# Side-chain replacements in a minibinder against CsrA

The target was the bacterial translational regulator CsrA.

Target sequence: MLILTRKRNESIIINDNIEITVVDVQGEQVRIGINAPKSVSVYRKEIYLEIQAENKKAAEVKSIDLKDILK

Starting binder sequence: MSLEEAVERVARRLMEEDGEVSERKVRAMLRLYRFLEAAGVAYGLFERYFRRAVEDDSDFEAYNILKLFARNAGEKTGSSRFVEELIRLVDQ

Predicted starting complex, target first:
Amino acid sequence: MLILTRKRNESIIINDNIEITVVDVQGEQVRIGINAPKSVSVYRKEIYLEIQAENKKAAEVKSIDLKDILK
Amino acid sequence: MSLEEAVERVARRLMEEDGEVSERKVRAMLRLYRFLEAAGVAYGLFERYFRRAVEDDSDFEAYNILKLFARNAGEKTGSSRFVEELIRLVDQ
Repeated sequence: MLILTRKRNESIIINDNIEITVVDVQGEQVRIGINAPKSVSVYRKEIYLEIQAENKKAAEVKSIDLKDILK
Repeated sequence: MSLEEAVERVARRLMEEDGEVSERKVRAMLRLYRFLEAAGVAYGLFERYFRRAVEDDSDFEAYNILKLFARNAGEKTGSSRFVEELIRLVDQ
């Protein structure tokens, strides 16, 4: 696991095209800015995990008529 | 504001470049929403998180929420290819 220390307004670069900046630090809260192409998906971890939990309770798969969606 | 109207507003803000809106990308994003609505997979949870992002004026987060839930619905309904093609168009 890579660990980097950053001060307010300092950044890291991932894969040359993702920049993560510590925008602000206020007590126990950190404001994180993420600058990345739209093709890079960024999620809050709790939302990502909550959808996985919802899937365990999900009903059976159903077919969808894509013709109405394409209109 | 209906949920579909909120999605369109987010889409029009995100797909605007140099004062012009890409109607093709807006349409693709609206199709992602309509697919998710028709699928009904985790839709209540989607609405809750999406509306909060819109309320906070976080258009990129709102789109990422739509993307996450649409992908999930695509996997659950066997329509992942359809969903990924729409995402690819929006993300160009």

All structures and binding effects described here were computed rather than measured.

## 1. p.Lys76Leu

Binder Lys76, in helix 4, only grazed target Asn55, Ala58 and Val61. With p.Lys76Leu, the candidate ranked alongside the starting parent sequence in predicted binding and was not kept. Leucine rested against target Asn55, suggesting that a positive charge was dispensable here.

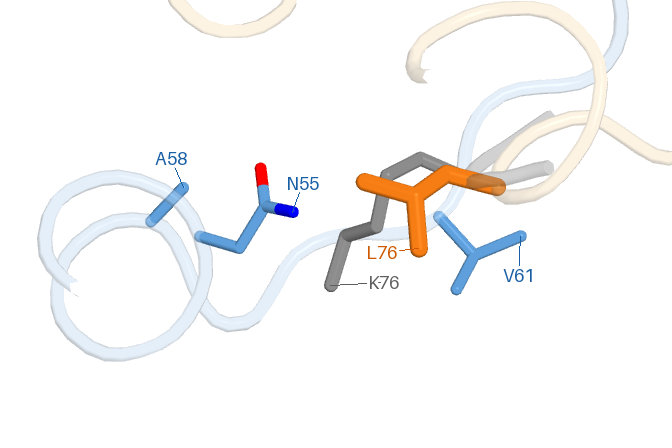
The p.Lys76Leu replacement, with the old side chain gray, the new one orange, and target Asn55, Ala58 and Val61 blue. Here and below, any dashes link polar atoms that lie close in one sampled model; a bond that most other predictions lack is treated as absent in the text.

## 2. p.Phe82Glu

Binder Phe82, in helix 5, lay against target Leu66, Ile69 and Leu70. Predicted binding was flat, and the parent sequence stayed. Glutamate touched target Lys67 and Leu70, while binder Phe35 picked up Leu70 and binder Arg31 shifted to target Lys71. This rearrangement may have offset the missing ring.

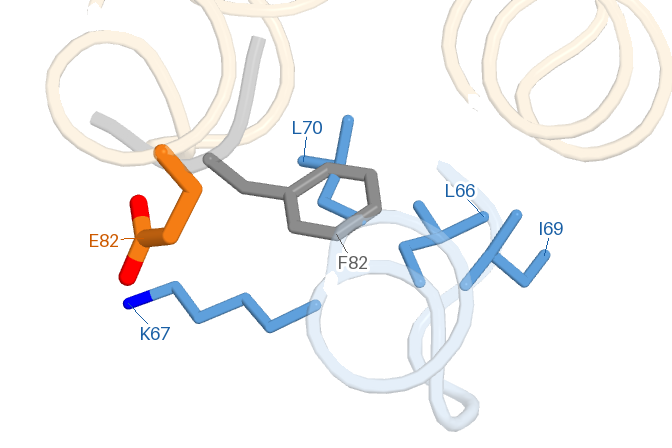
The p.Phe82Glu replacement beside target Leu66, Lys67, Ile69 and Leu70.

## 3. p.Leu68Phe

Binder Leu68, in helix 4, nestled among target Tyr43, Ile47, Tyr48 and Ile51. Carrying phenylalanine, the binder was expected to attach less firmly, so leucine remained. No reliable bound arrangement emerged; the rigid ring may have been too bulky for this hydrophobic patch.

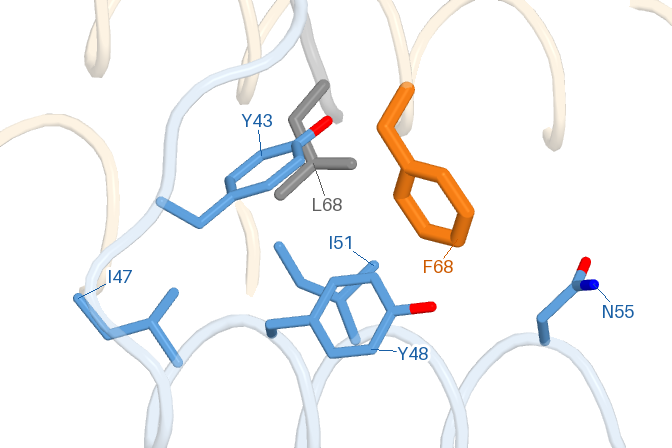
The p.Leu68Phe replacement among target Tyr43, Ile47, Tyr48 and Ile51.

## 4. p.Lys67Leu

Binder Lys67, in helix 4, hydrogen-bonded to target Ser41 and the backbone of target Lys38. The predicted effect of leucine on binding was unfavorable, and lysine stayed. The candidate could not be placed with confidence, possibly because a hydrocarbon side chain cannot donate those bonds.

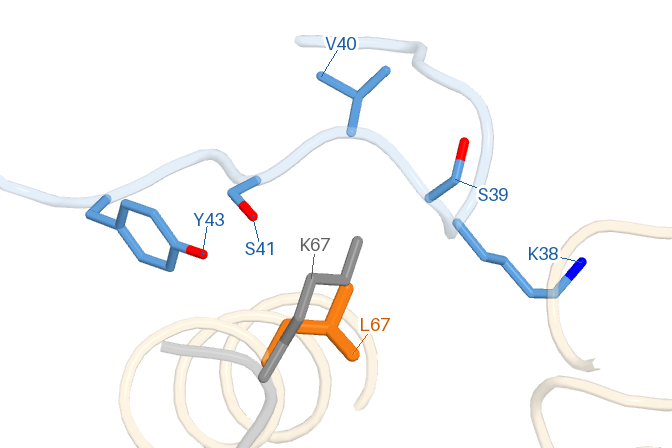
The p.Lys67Leu replacement near target Lys38, Ser39, Val40 and Ser41.

## 5. p.Met15Trp and p.Phe82Met

Binder Met15, in helix 1, brushed target Lys38, while binder Phe82 covered target Leu66, Ile69 and Leu70. With both replacements, the candidate ranked below the parent sequence in predicted binding and was dropped. Its placement was uncertain, leaving no contacts to explain the loss or single out either replacement.

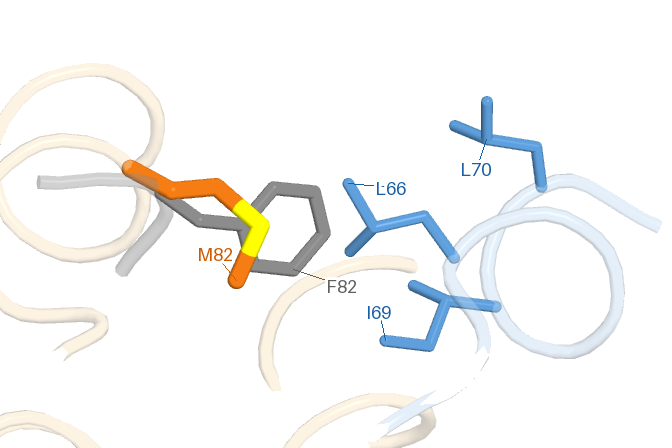
The p.Phe82Met replacement beside target Leu66, Ile69 and Leu70.

## 6. p.Tyr33Phe

Binder Tyr33, in helix 2, had no consistent contact with the target. Computed binding held level with phenylalanine, and the parent sequence remained. The new ring also lacked a steady partner, so the hydroxyl probably mattered little. Elsewhere, binder Lys76 settled against target Asn55.

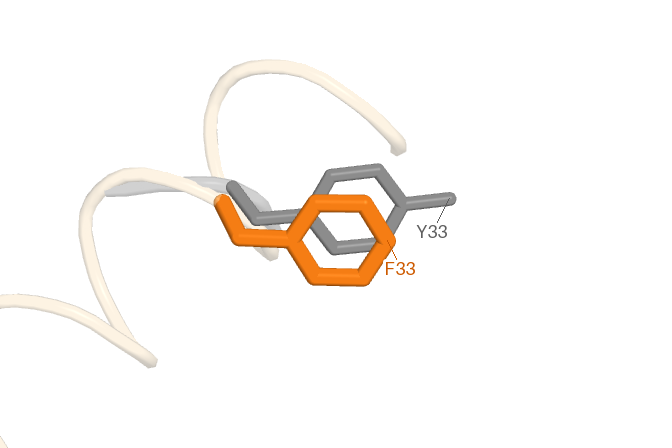
The p.Tyr33Phe replacement, with no target residue near enough to draw.

## 7. p.Ala39Glu and p.Val90Glu

Binder Ala39, in helix 2, skimmed target Lys62 and Ile64; binder Val90, in helix 5, just reached target Lys38. Carrying both glutamates, the binder was predicted to attach far less firmly and was discarded. No dependable complex emerged. Burying a carboxylate can be costly, but neither replacement could be blamed individually.

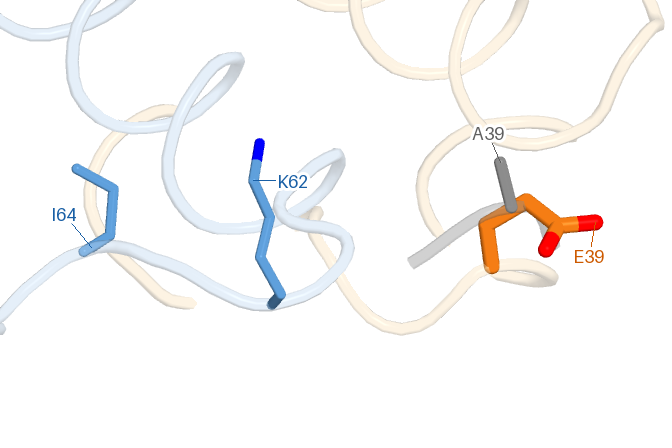
The p.Ala39Glu replacement near target Lys62 and Ile64.

## 8. p.Tyr49His

Binder Tyr49, in helix 3, leaned on target Ile47 and Glu50 and hydrogen-bonded to the latter. The modelled effect of histidine on binding was favorable, and this candidate became the parent sequence.

His49 preserved the Ile47 contact and the Glu50 bond, so a smaller polar ring may have fitted more comfortably. The contacts did not fully explain the gain: binder Lys67 lost its bond to target Ser41, and binder Arg52 approached the similarly charged target Arg44.

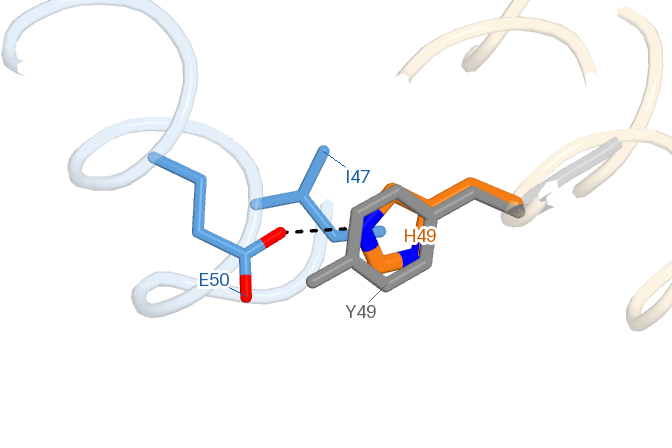
The p.Tyr49His replacement beside target Ile47 and Glu50.

## 9. p.Arg31Asn and p.Ala39Glu

In helix 2, binder Arg31 lay along target Ile69 and Leu70, bonding to the Leu70 backbone, and binder Ala39 touched target Ile64. With both replacements, the candidate matched the parent sequence in predicted binding and was not adopted.

Neither new residue held a steady contact, but a salt bridge from binder Asp18 to target Lys38 may have compensated. Tolerance of Glu39 here cast suspicion on p.Val90Glu in candidate 7, although the backgrounds differed.

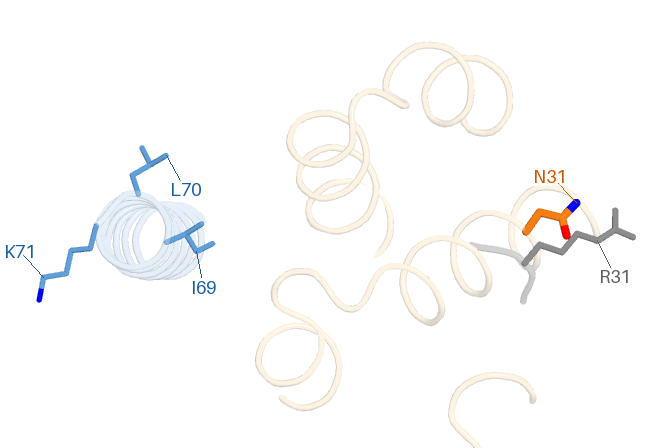
The p.Arg31Asn replacement near target Ile69, Leu70 and Lys71.

## 10. p.Asp18Glu and p.Lys76Arg

Binder Asp18, in helix 1, had no stable target partner in the parent sequence, while binder Lys76 touched target Asn55. Predicted binding went up, and both replacements were carried forward.

Glu18 formed a salt bridge with target Lys38, and Arg76 added a hydrogen bond to target Asn55. Binder Phe60 and Tyr63 also gained contact with target Val42 and Lys38, respectively. Each replacement kept its charge while extending its reach, which plausibly helped, though their contributions were not separated.

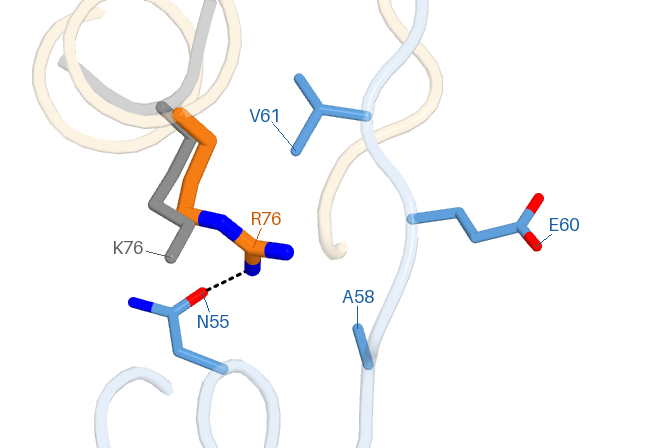
The p.Lys76Arg replacement near target Asn55, Ala58, Glu60 and Val61.

## 11. p.Ala39Tyr

Binder Ala39 rested its methyl group on target Ile64. Carrying tyrosine, the binder was expected to hold less firmly, so alanine stayed. The ring reached target Ile64 and Ile69, but binder Arg31 and Arg34 lost their packing against Ile69, suggesting that it crowded out its neighbors.

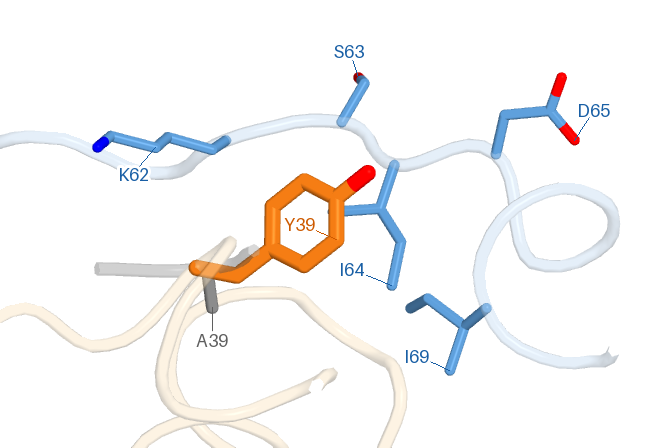
The p.Ala39Tyr replacement beside target Lys62, Ile64 and Ile69.

## 12. p.Arg76Gly

Binder Arg76 both touched and hydrogen-bonded to target Asn55. The computed effect of glycine on binding was unfavorable, and arginine was retained. Glycine made only glancing contact with target Glu60 and Val61. Losing the Asn55 interactions probably hurt, and glycine may also have loosened helix 4.

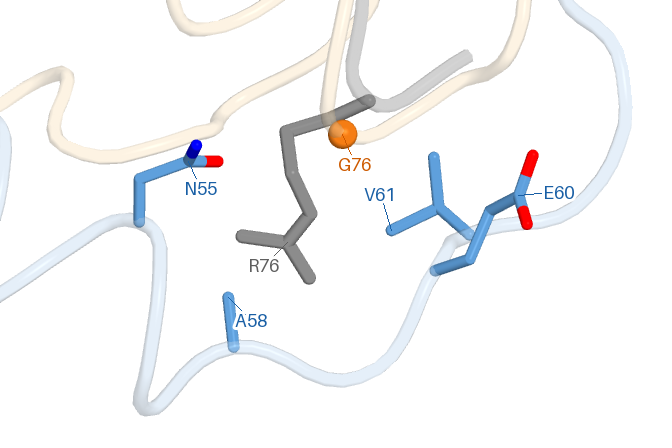
The p.Arg76Gly replacement near target Asn55, Ala58, Glu60 and Val61.

## 13. p.Asn64Tyr

Binder Asn64, in helix 4, met target Ser41 and Val42 and hydrogen-bonded to the Val42 backbone. With tyrosine, the candidate ranked far below the parent sequence in predicted binding and was rejected. Tyr64 still touched Val42 but lacked the bond, and binder Phe60 and Tyr63 lost contact with target Lys38. The ring probably prevented close seating against this loop.

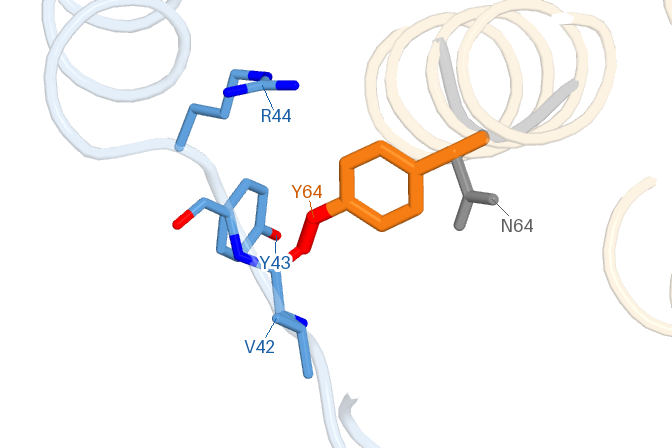
The p.Asn64Tyr replacement near target Val42, Tyr43 and Arg44, with the old binder overlaid on the new pose.

## 14. p.Glu18Trp and p.Ala39Val

Binder Glu18 formed a salt bridge with target Lys38, and binder Ala39 contacted target Ile64. Predicted binding went down, and neither replacement was kept. Trp18 lay against Lys38 without pairing its charge, Val39 had no steady partner, and binder Phe60 lost target Lys38 and Val42. Either replacement could have been responsible.

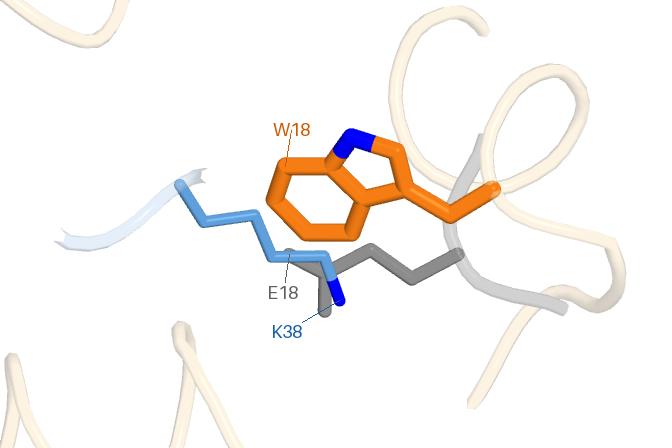
The p.Glu18Trp replacement beside target Lys38.

## 15. p.Asn72Asp

Binder Asn72, in helix 4, touched target Ile51 and hydrogen-bonded to target Asn55. Carrying aspartate, the binder was predicted to attach much less firmly, so asparagine remained.

Both local contacts survived, but binder Glu18 lost its salt bridge and binder Asn64 its backbone bond. A charge beside hydrophobic Ile51 may have been costly to shield from water, shifting the wider interface.

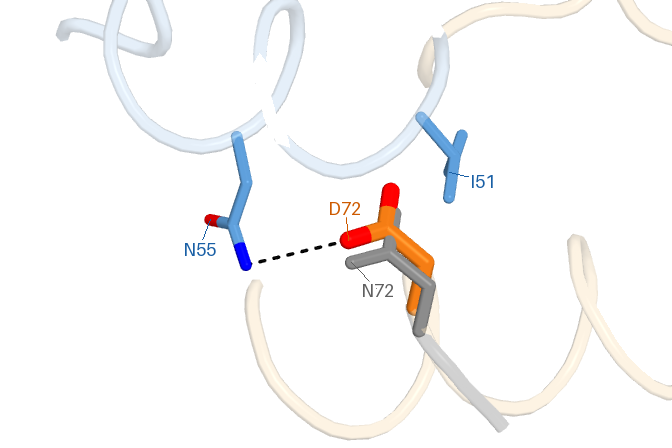
The p.Asn72Asp replacement beside target Ile51 and Asn55.

## 16. p.Lys67Gln and p.Thr77Leu

In helix 4, binder Lys67 bonded to the backbone of target Lys38, and binder Thr77 met target Val61 and Ile64. The pair's predicted effect on binding was strongly unfavorable, and both were dropped.

Leu77 kept threonine's partners, whereas Gln67 had no steady contact and binder Glu18 lost its salt bridge. Together with candidate 4, this suggested a need for lysine's reach or charge, although Leu77 may have contributed.

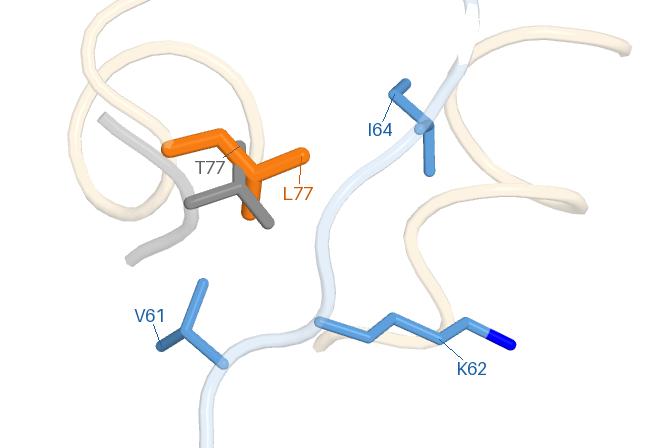
The p.Thr77Leu replacement near target Val61, Lys62 and Ile64.

## 17. p.Asn64Gln

Binder Asn64 sat against target Ser41 and Val42, bonding to the latter's backbone. With glutamine, the candidate ranked above the parent sequence in predicted binding and replaced it.

Gln64 hydrogen-bonded to the backbones of target Lys38, Val40 and Val42, and binder Phe60 gained contact with target Pro37. The extra methylene probably let the amide reach along the loop without tyrosine's bulk.

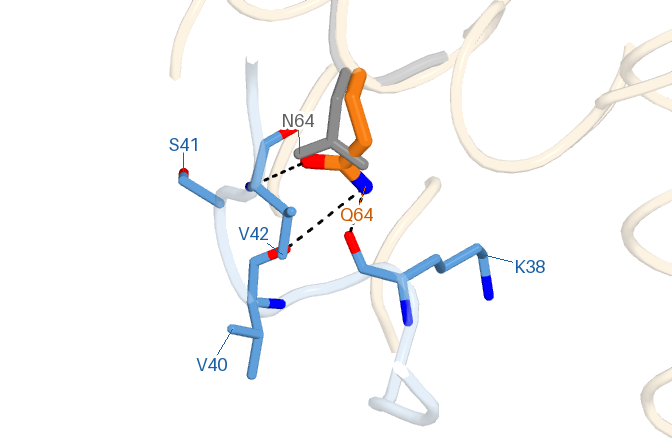
The p.Asn64Gln replacement beside target Lys38, Val40, Ser41 and Val42.

## What the predictions favored

Candidate 17 was the best overall, combining p.Asp18Glu, p.Tyr49His, p.Asn64Gln and p.Lys76Arg. It ranked far above the start in predicted binding, with a confidently modelled interface.

Final binder sequence: MSLEEAVERVARRLMEEEGEVSERKVRAMLRLYRFLEAAGVAYGLFERHFRRAVEDDSDFEAYQILKLFARNAGERTGSSRFVEELIRLVDQ

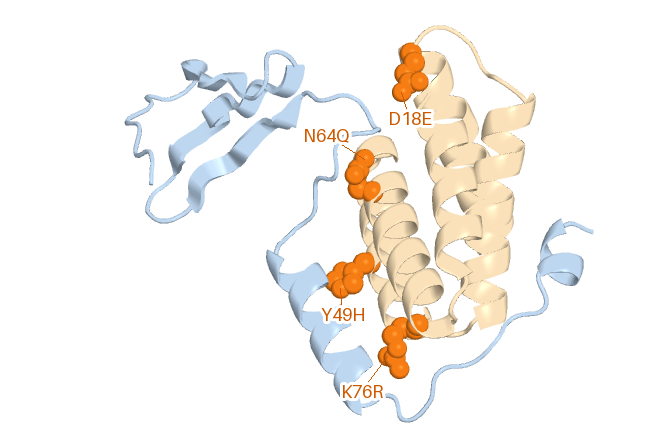
The final complex, with the target pale blue, the binder pale orange and side chains that differ from the start as orange spheres.

Along the target loop from Lys38 to Val42, the predictions favored long polar binder side chains: Gln64 and Lys67 for backbone hydrogen bonds, and Glu18, introduced together with Arg76, for a salt bridge. Binder Phe60 added aromatic packing. Against the target helix bearing Ile47, Glu50, Ile51 and Asn55, they favored compact polar His49, aliphatic Leu68, neutral Asn72 and a side chain reaching Asn55 from position 76. Binder Phe35, small Ala39 and Phe82 covered the target's hydrophobic Ile64, Leu66, Ile69 and Leu70, although position 82 tolerated glutamate.

The predictions argued against aromatic bulk at binder positions 39, 64 and 68, removing lysine at 67, a negative charge at 72 and glycine at 76.